The starting design is an 87-residue minibinder with three helices, set against an oxidoreductase of the short chain dehydrogenase/reductase family. Helix 1 supplies most of the interface, supported by the loop after it and by helices 2 and 3.

Target sequence: MKAYFDLTDRVAVVTGASTGLGVQMAKALASQGAKIVPMARRQALIDEVAEEIHDAYGVETLAVRCDITDTAMVGEAVRTILDRFGRIDILVNNAGTGGVAPAEDITDEQFKNELDIDLFGTFKMAREVAKKAMLPQGYGRVINIASVYGMAGNKIAPASPYHAAKGGVVNLTRALASEWGRRGITVNTIAPGYFITPLTKETLETDFFQDYAQTSIPLERYGREGELDTAVIFLASEASSYVNGVVLPVDGGYTAM

Starting binder: GWSRKQRAMFIAIELSMLLAGYDDLLVDDDDVETDDDKLALEINRLIDELIKVVRELDKDPGDNEDKIEEAEDLVKEITNKMYELKK

Backbone model:
């Protein structure tokens, strides 16, 4: 009987894995047997995440501090992972940020900083992991985390640098999928919609935000903890070897309208 | 369209969701060492305050102009401090 989603002995790097969706996706991969490298800028936070994952799922973990905008740190981080595990099979590029400001008030530096984190950092991680691990291995799964706002605009909350960066990630995915496919690497994007967080849960349950979900999301609700799990496991699986260059919205149908 | 109150509430929640996973904001009180750490803690405090103001606005059936302005000002302050932190 074939186990389509078994990730036993695979090594998964998850950036932006100190909290939120990054931690959830790291746990999802661990639940299928993957060894997990949570990566973020704050060592103490990712040490806690690594310990929690090890205790919960019994998989090996290695917390690696890295600022993905720093090319030298990215190189050192990948070397550290390879020294410990000898391979990297899965890269989840989740690190990112955002902001809200009218486009006419955005400075050049603000725009450049958003691109540097969300887009250039995504590329730097993909480049180094592919060059040092996935290309020599002849195997890889790169999963970039974009946003529904990499696919669409927002008429209420102005965030043009975020939209530009996440749109760039969507098409970077296609470019890398095209270049690396014949060398055994698939590159795909998950585009999350609106997901409940502990901070926002109580507010999102009120009449105003429930009405927004009802009118703007076909499933008429926000995403819940765990509802990205199957998407990240699916794209990380060896069995998904013919899935390459796609953008997978996990958004309750938000972008289908 | 949406009222000024509805726009302020939506924009506040959108900002808090955009920032929820940004690692530089996650600072342990015991690890506050740099000016960037102090700025990150201040941003976190402002986000918590913003969500509290949004909840108060949502419960108030009327137009509470002072609370609406408070939410709008917090969004501006958080955004400006985030850009300061990013460089």
């Amino acid at each position: 009987m074939k186990a389509y989603f078994d990730l036993t002995d695979r090594v998964a790097v998850v950036t932006g894995a100190s909290t939120g969706l990054g931690v959830q996706m790291a746990k999802a991969l661990a639940s299928q047997g993957a060894k997990i490298v949570p990566m973020a800028r704050r060592q103490a936070l990712i040490d806690e995440v690594a310990e929690e994952i090890h205790d919960a799922y019994g998989v090996e973990t290695l917390a690696v501090r890295c600022d993905i905008t720093d090319t030298a740190m990215v190189g050192e981080a990948v070397r550290t992972i390879l020294d410990r595990f000898g391979r990297i099979d899965i890269l989840v590029n989740n690190a990112g940020t955002g902001g809200v400001a009218p486009a006419e008030d955005i400075t050049d530096e603000q725009f450049k900083n958003e691109l540097d984190i969300d887009l250039f950092g995504t590329f730097k991680m993909a480049r180094e992991v592919a060059k040092k691990a996935m290309l020599p291995q002849g195997y890889g799964r790169v999963i970039n985390i974009a946003s529904v706002y990499g696919m669409a605009g927002n008429k209420i909350a102005p965030a043009s640098p975020y939209h530009a960066a996440k749109g760039g990630v969507v098409n970077l995915t296609r470019a890398l999928a095209s270049e690396w496919g014949r060398r055994g690497i698939t590159v795909n994007t998950i585009a999350p919609g609106y997901f409940i967080t502990p901070l926002t849960k109580e507010t999102l349950e009120t009449d105003f935000f429930q009405d927004y979900a009802q009118t703007s999301i076909p499933l008429e609700r926000y995403g819940r903890e765990g509802e990205l799990d199957t998407a990240v496991i699916f794209l990380a699986s060896e069995a998904s070897s013919y899935v390459n260059g796609v953008v997978l919205p996990v958004d309750g149908g938000y972008t289908a309208m | 369209g949406w009222s000024r109150k509805q726009r302020a509430m939506f924009i506040a929640i959108e900002l808090s969701m955009l920032l929820a996973g940004y690692d530089d904001l996650l600072v342990d009180d015991d690890d506050v060492e740099t000016d960037d750490d102090k700025l990150a803690l201040e941003i976190n405090r402002l986000i918590d305050e913003l969500i509290k103001v949004v909840r108060e606005l949502d419960k108030d059936p009327g137009d509470n102009e002072d609370k609406i302005e408070e939410a709008e000002d917090l969004v501006k302050e958080i955004t400006n401090k985030m850009y300061e932190l990013k460089k």

The binder's W2, F10 and I13 lie against a hydrophobic patch formed by target I156, F208, F209 and Y212, while its D24 and D37 form salt bridges with target R41 and R42. All structures and binding effects here are computed, not measured, and may be mistaken. Each round makes replacements in the best binder so far, called the reference, and is compared with it.

## Round 1: positions 26 and 48

L26->K + D48->E leaves predicted affinity about the same, so the start remains the reference. In the loop, leucine touches target S18, T19 and L45, whereas lysine keeps only L45. Position 48, on helix 2, makes no lasting target contact with either acid.

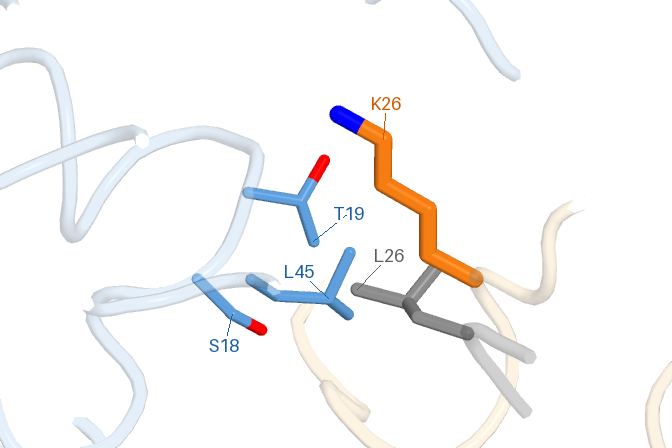
Binder L26->K beside target S18, T19 and L45, with the old side chain gray, the new one orange and target residues blue. These views use one predicted model apiece and draw its polar contacts as dashes; the text goes by what most predictions agree on, which may be fewer bonds.

## Round 2: positions 82 and 86

M82->W + K86->R is predicted to improve binding, and both helix 3 replacements enter the reference. Methionine only grazes target T97, but the broad tryptophan ring rests on T97, G98 and E114. Arginine trades lysine's salt bridge to target E114 for packing on I117 and a backbone hydrogen bond to N113. This round alone cannot separate the two.

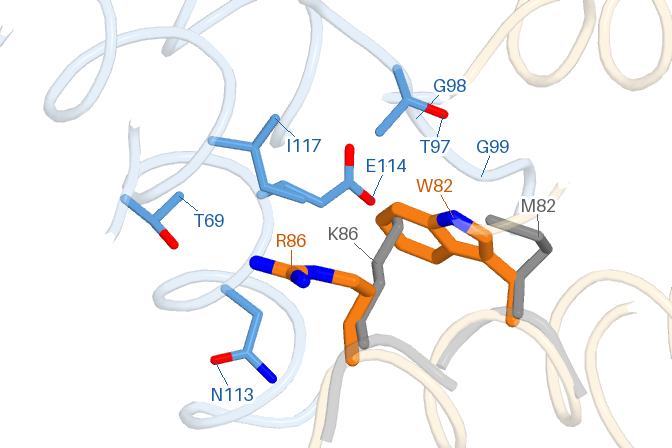
M82->W + K86->R among target T97, G98, N113, E114 and I117.

## Round 3: positions 18 and 55

With L18->M + R55->K, predicted affinity rises, and the pair is carried forward. On helix 1, the flexible methionine keeps leucine's contacts with target T97, G98 and Y162 and adds G99 and A159. On helix 2, lysine preserves the salt bridge to target E202 but drops a hydrogen bond to T203. Binder E14 also gains a hydrogen bond to target Y149, so the benefit has several possible sources.

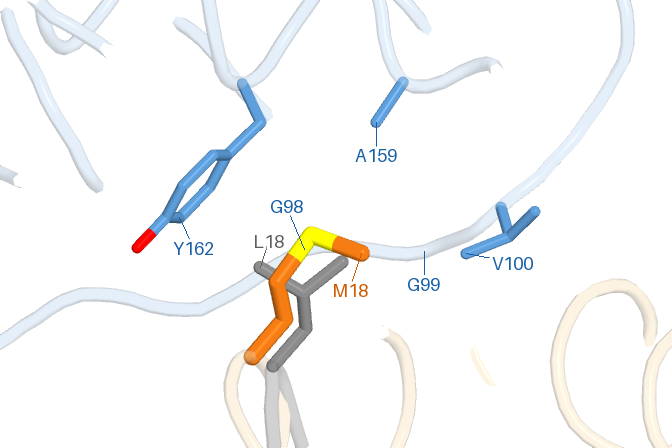
L18->M near target G98, G99, A159 and Y162.

## Round 4: position 86

R86->K is expected to neither help nor hurt, and arginine stays. Lysine loses the contacts with target N113 and I117 and only brushes R41, whose positive charge sits close to the arginine's. Since this reversal costs nothing evident, W82 probably accounts for the gain in round 2.

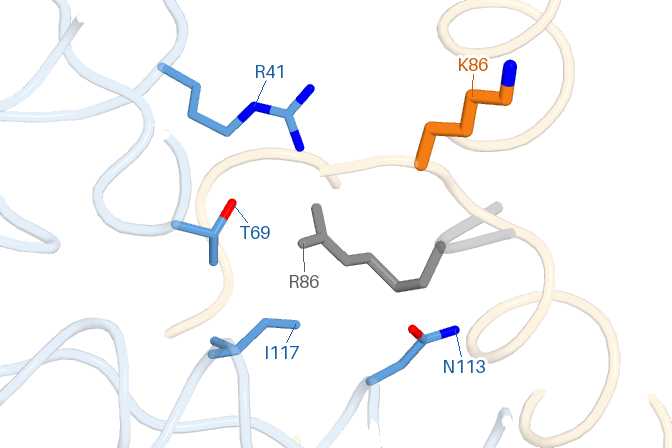
R86->K with target R41, N113 and I117.

## Round 5: positions 11 and 55

The I11->K + K55->Y variant is about as likely to bind as the reference, by the model, and is not kept. Lysine at 11 loses target I156 but still meets V100 and A157, presumably through its aliphatic stem. Tyrosine at 55 finds no stable partner, which suggests that the salt bridge to target E202 is dispensable.

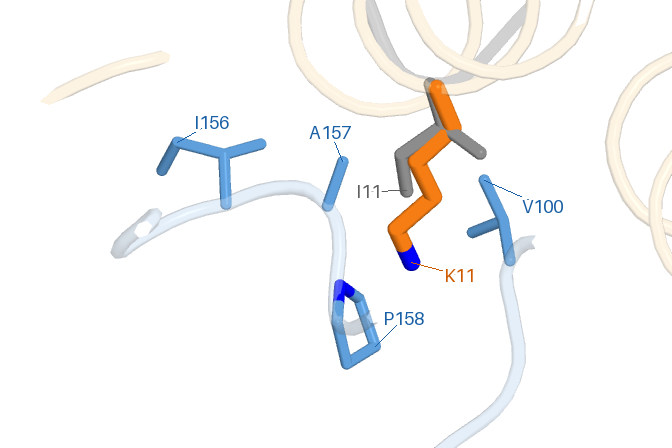
I11->K beside target V100, I156 and A157.

## Round 6: positions 14 and 75

E14->I + V75->L makes little difference to predicted binding, and the reference stands. Isoleucine gives up hydrogen bonds to target Y149, N154 and Y194 while still lying against Y149, A157 and Y194. Leucine at 75, on helix 3, loses target V100. Burying a carboxylate means stripping away its water, so the glutamate's bonds may do little more than repay that cost.

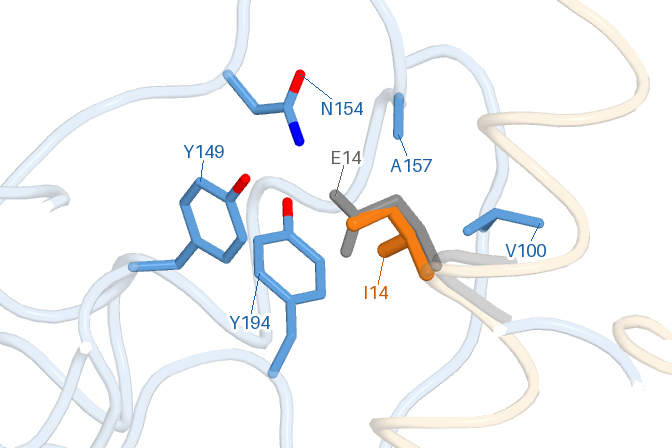
E14->I among target Y149, N154, A157 and Y194.

## Round 7: positions 15 and 23

L15->V + D23->L is predicted to impair binding and is set aside. The shorter valine keeps target V100 but no longer reaches G99. Leucine at 23 loses aspartate's contact with target A40 and its hydrogen bond to the R41 backbone, and binder D24 and L26 lose some contacts too. A disturbed loop is a plausible cause, though the valine may be responsible as well.

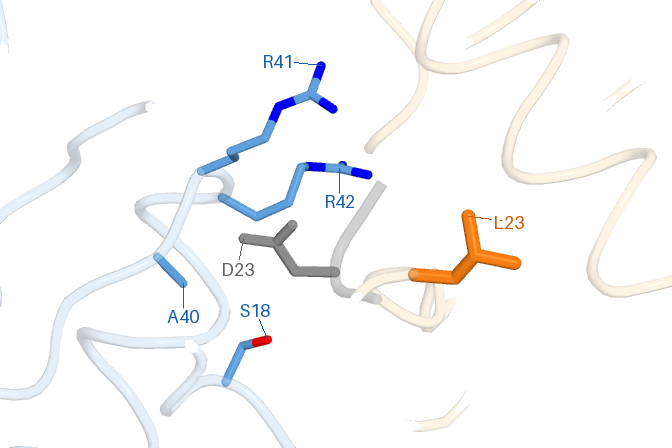
D23->L near target S18, A40, R41 and R42.

## Round 8: position 83

Predicted affinity holds steady with Y83->T, so tyrosine remains. Threonine loses the hydrogen bond to target E114, but keeps Q110, touches E109 and makes a backbone hydrogen bond to N113. This polar stretch apparently does not require a ring.

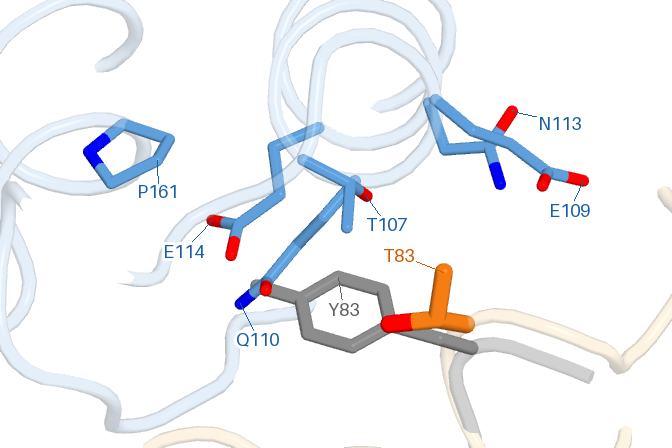
Y83->T with target E109, Q110, N113 and E114.

## Round 9: position 58

With D58->A, predicted affinity falls sharply, and the reference keeps its aspartate. From helix 2, that side chain lies against target T206 and D207 and hydrogen bonds to the backbone of D207 and F208, despite D207's like charge. The alanine variant cannot be placed reliably on the target, so its contacts are unknown. A methyl group cannot accept those bonds, which likely anchor this edge of the interface.

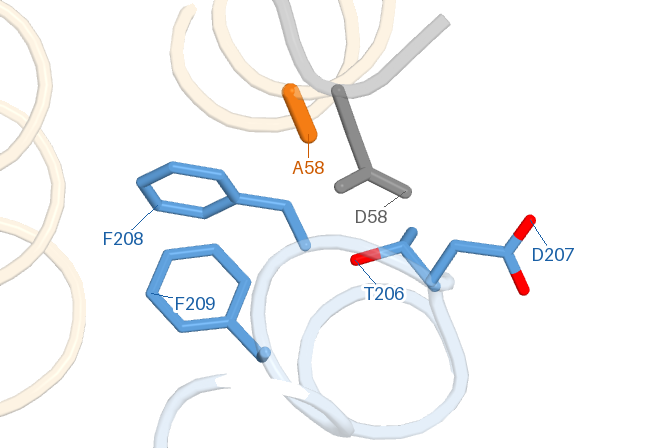
D58->A beside target T206, D207, F208 and F209.

## Round 10: position 11

I11->T has no appreciable predicted effect and is not adopted. Threonine, branched like isoleucine, retains target V100 and A157 while losing I156. As with lysine earlier, the contact between this position and target I156 seems optional.

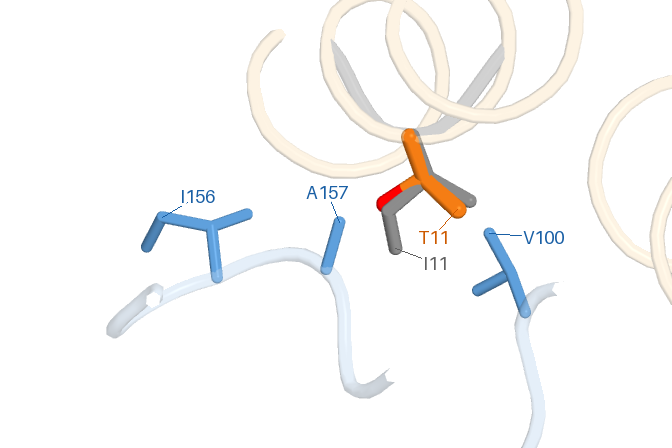
I11->T near target V100, I156 and A157.

## Round 11: position 18

M18->N leaves the design about as likely to bind, by the model, and methionine stays. Asparagine loses target A159, keeps G98 and Y162, and hydrogen bonds to the backbone of G99. Glycines leave their backbone accessible, so polar bonding may make up for lost packing here.

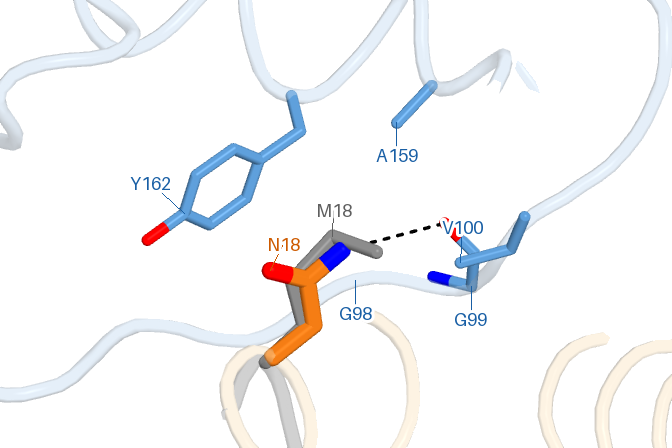
M18->N among target G98, G99, A159 and Y162.

## Round 12: position 16

S16->L is expected to help, and it joins the reference. Serine on helix 1 hydrogen bonds to target T203, whereas leucine packs against it. Binder I51 and V54 on helix 2 now meet that threonine too, while binder I13 leaves it. The gain belongs to this single replacement, probably because it completes a hydrophobic cluster around the threonine's methyl group.

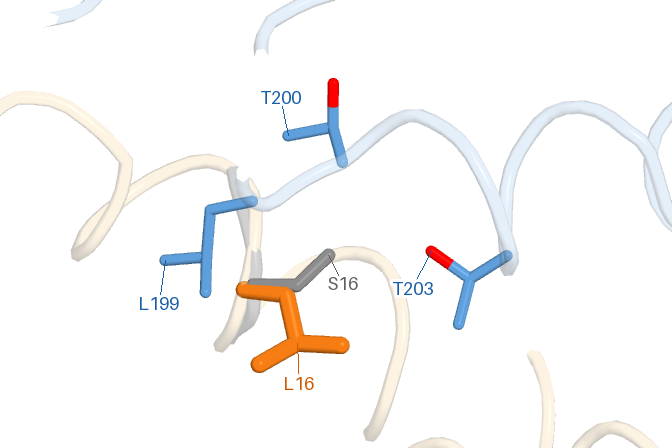
S16->L beside target L199, T200 and T203.

## Round 13: position 18

M18->L leaves predicted affinity essentially unchanged, so the reference retains methionine. Leucine holds target T97, G98, G99 and Y162, missing only A159. That extra reach therefore seems an unlikely explanation for the gain in round 3.

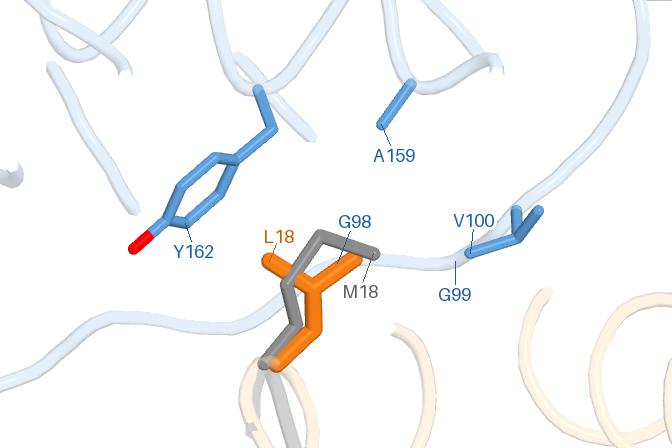
M18->L with target G98, G99, A159 and Y162.

## Round 14: positions 22 and 55

Y22->I + K55->R is predicted to be neutral and is not carried forward. In the loop, isoleucine still rests on target T97 but lacks tyrosine's hydrogen bond to R41. Arginine pairs with target E202 just as lysine does. Both round 3 replacements have now been undone separately without evident cost, and the contacts do not explain their joint benefit.

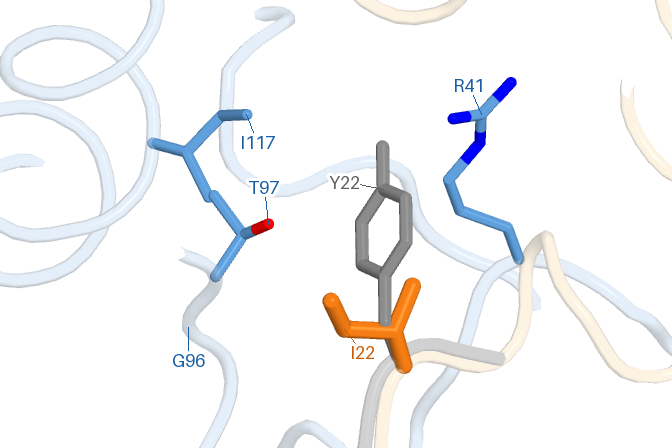
Y22->I near target R41, G96, T97 and I117.

## Round 15: positions 14 and 27

E14->V + V27->Y is expected to bind about as well as the reference, which stays in place. Valine at 14 keeps only target A157, losing the hydrogen bonds and both tyrosine contacts. Binder I13 and M17 pick up target Y194 and Y149 respectively, perhaps compensating. Loop position 27 merely skims the target with either side chain.

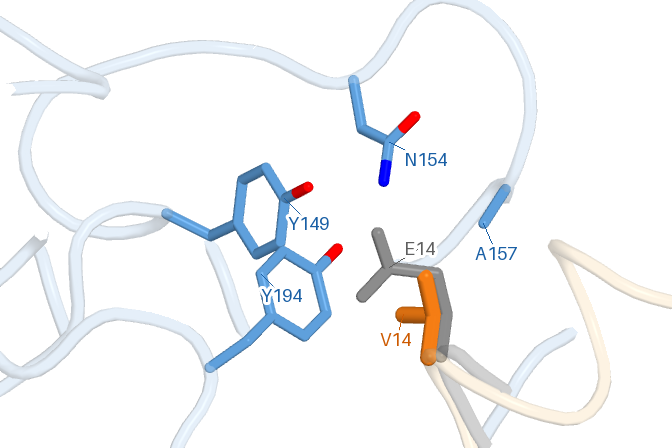
E14->V among target Y149, N154, A157 and Y194.

## The resulting design

The best design overall carries S16->L + L18->M + R55->K + M82->W + K86->R and is far more likely to bind than the start, by the model.

Final binder: GWSRKQRAMFIAIELLMMLAGYDDLLVDDDDVETDDDKLALEINRLIDELIKVVKELDKDPGDNEDKIEEAEDLVKEITNKWYELRK

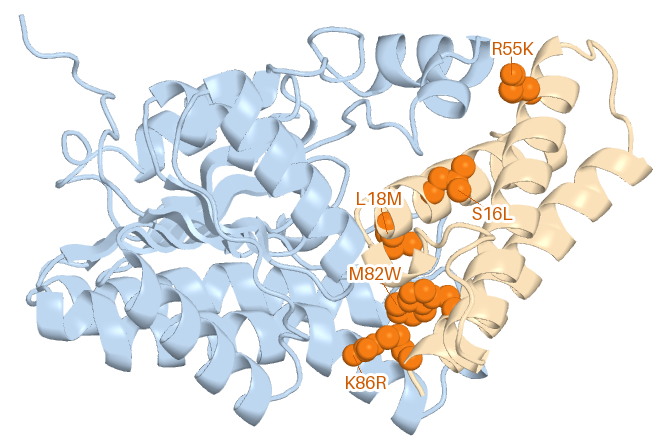
The final complex, with the target pale blue, the binder pale orange and side chains that differ from the start as orange spheres.

## What this target wants

The predictions favor a largely hydrophobic helix 1 braced by the other two helices. The best supported choices in the binder are leucine at 16 against target T203, aspartate at 58 bonding to the backbone of target D207 and F208, and, by inference, tryptophan at 82 over target T97, G98 and E114. Binder W2, F10 and I13 cover the target's aromatic patch, although no round tests them.

Other binder positions look permissive. Position 18 accepts methionine, leucine or asparagine, position 14 accepts glutamate or a branched hydrophobic residue, and 11, 22, 26, 55, 83 and 86 tolerate the alternatives tried. Above all, the predictions argue against removing the carboxylate at 58. They also disfavor shortening L15 while making D23 hydrophobic, so the safer choice keeps leucine against target G99 and V100, and aspartate beside target R41 and R42.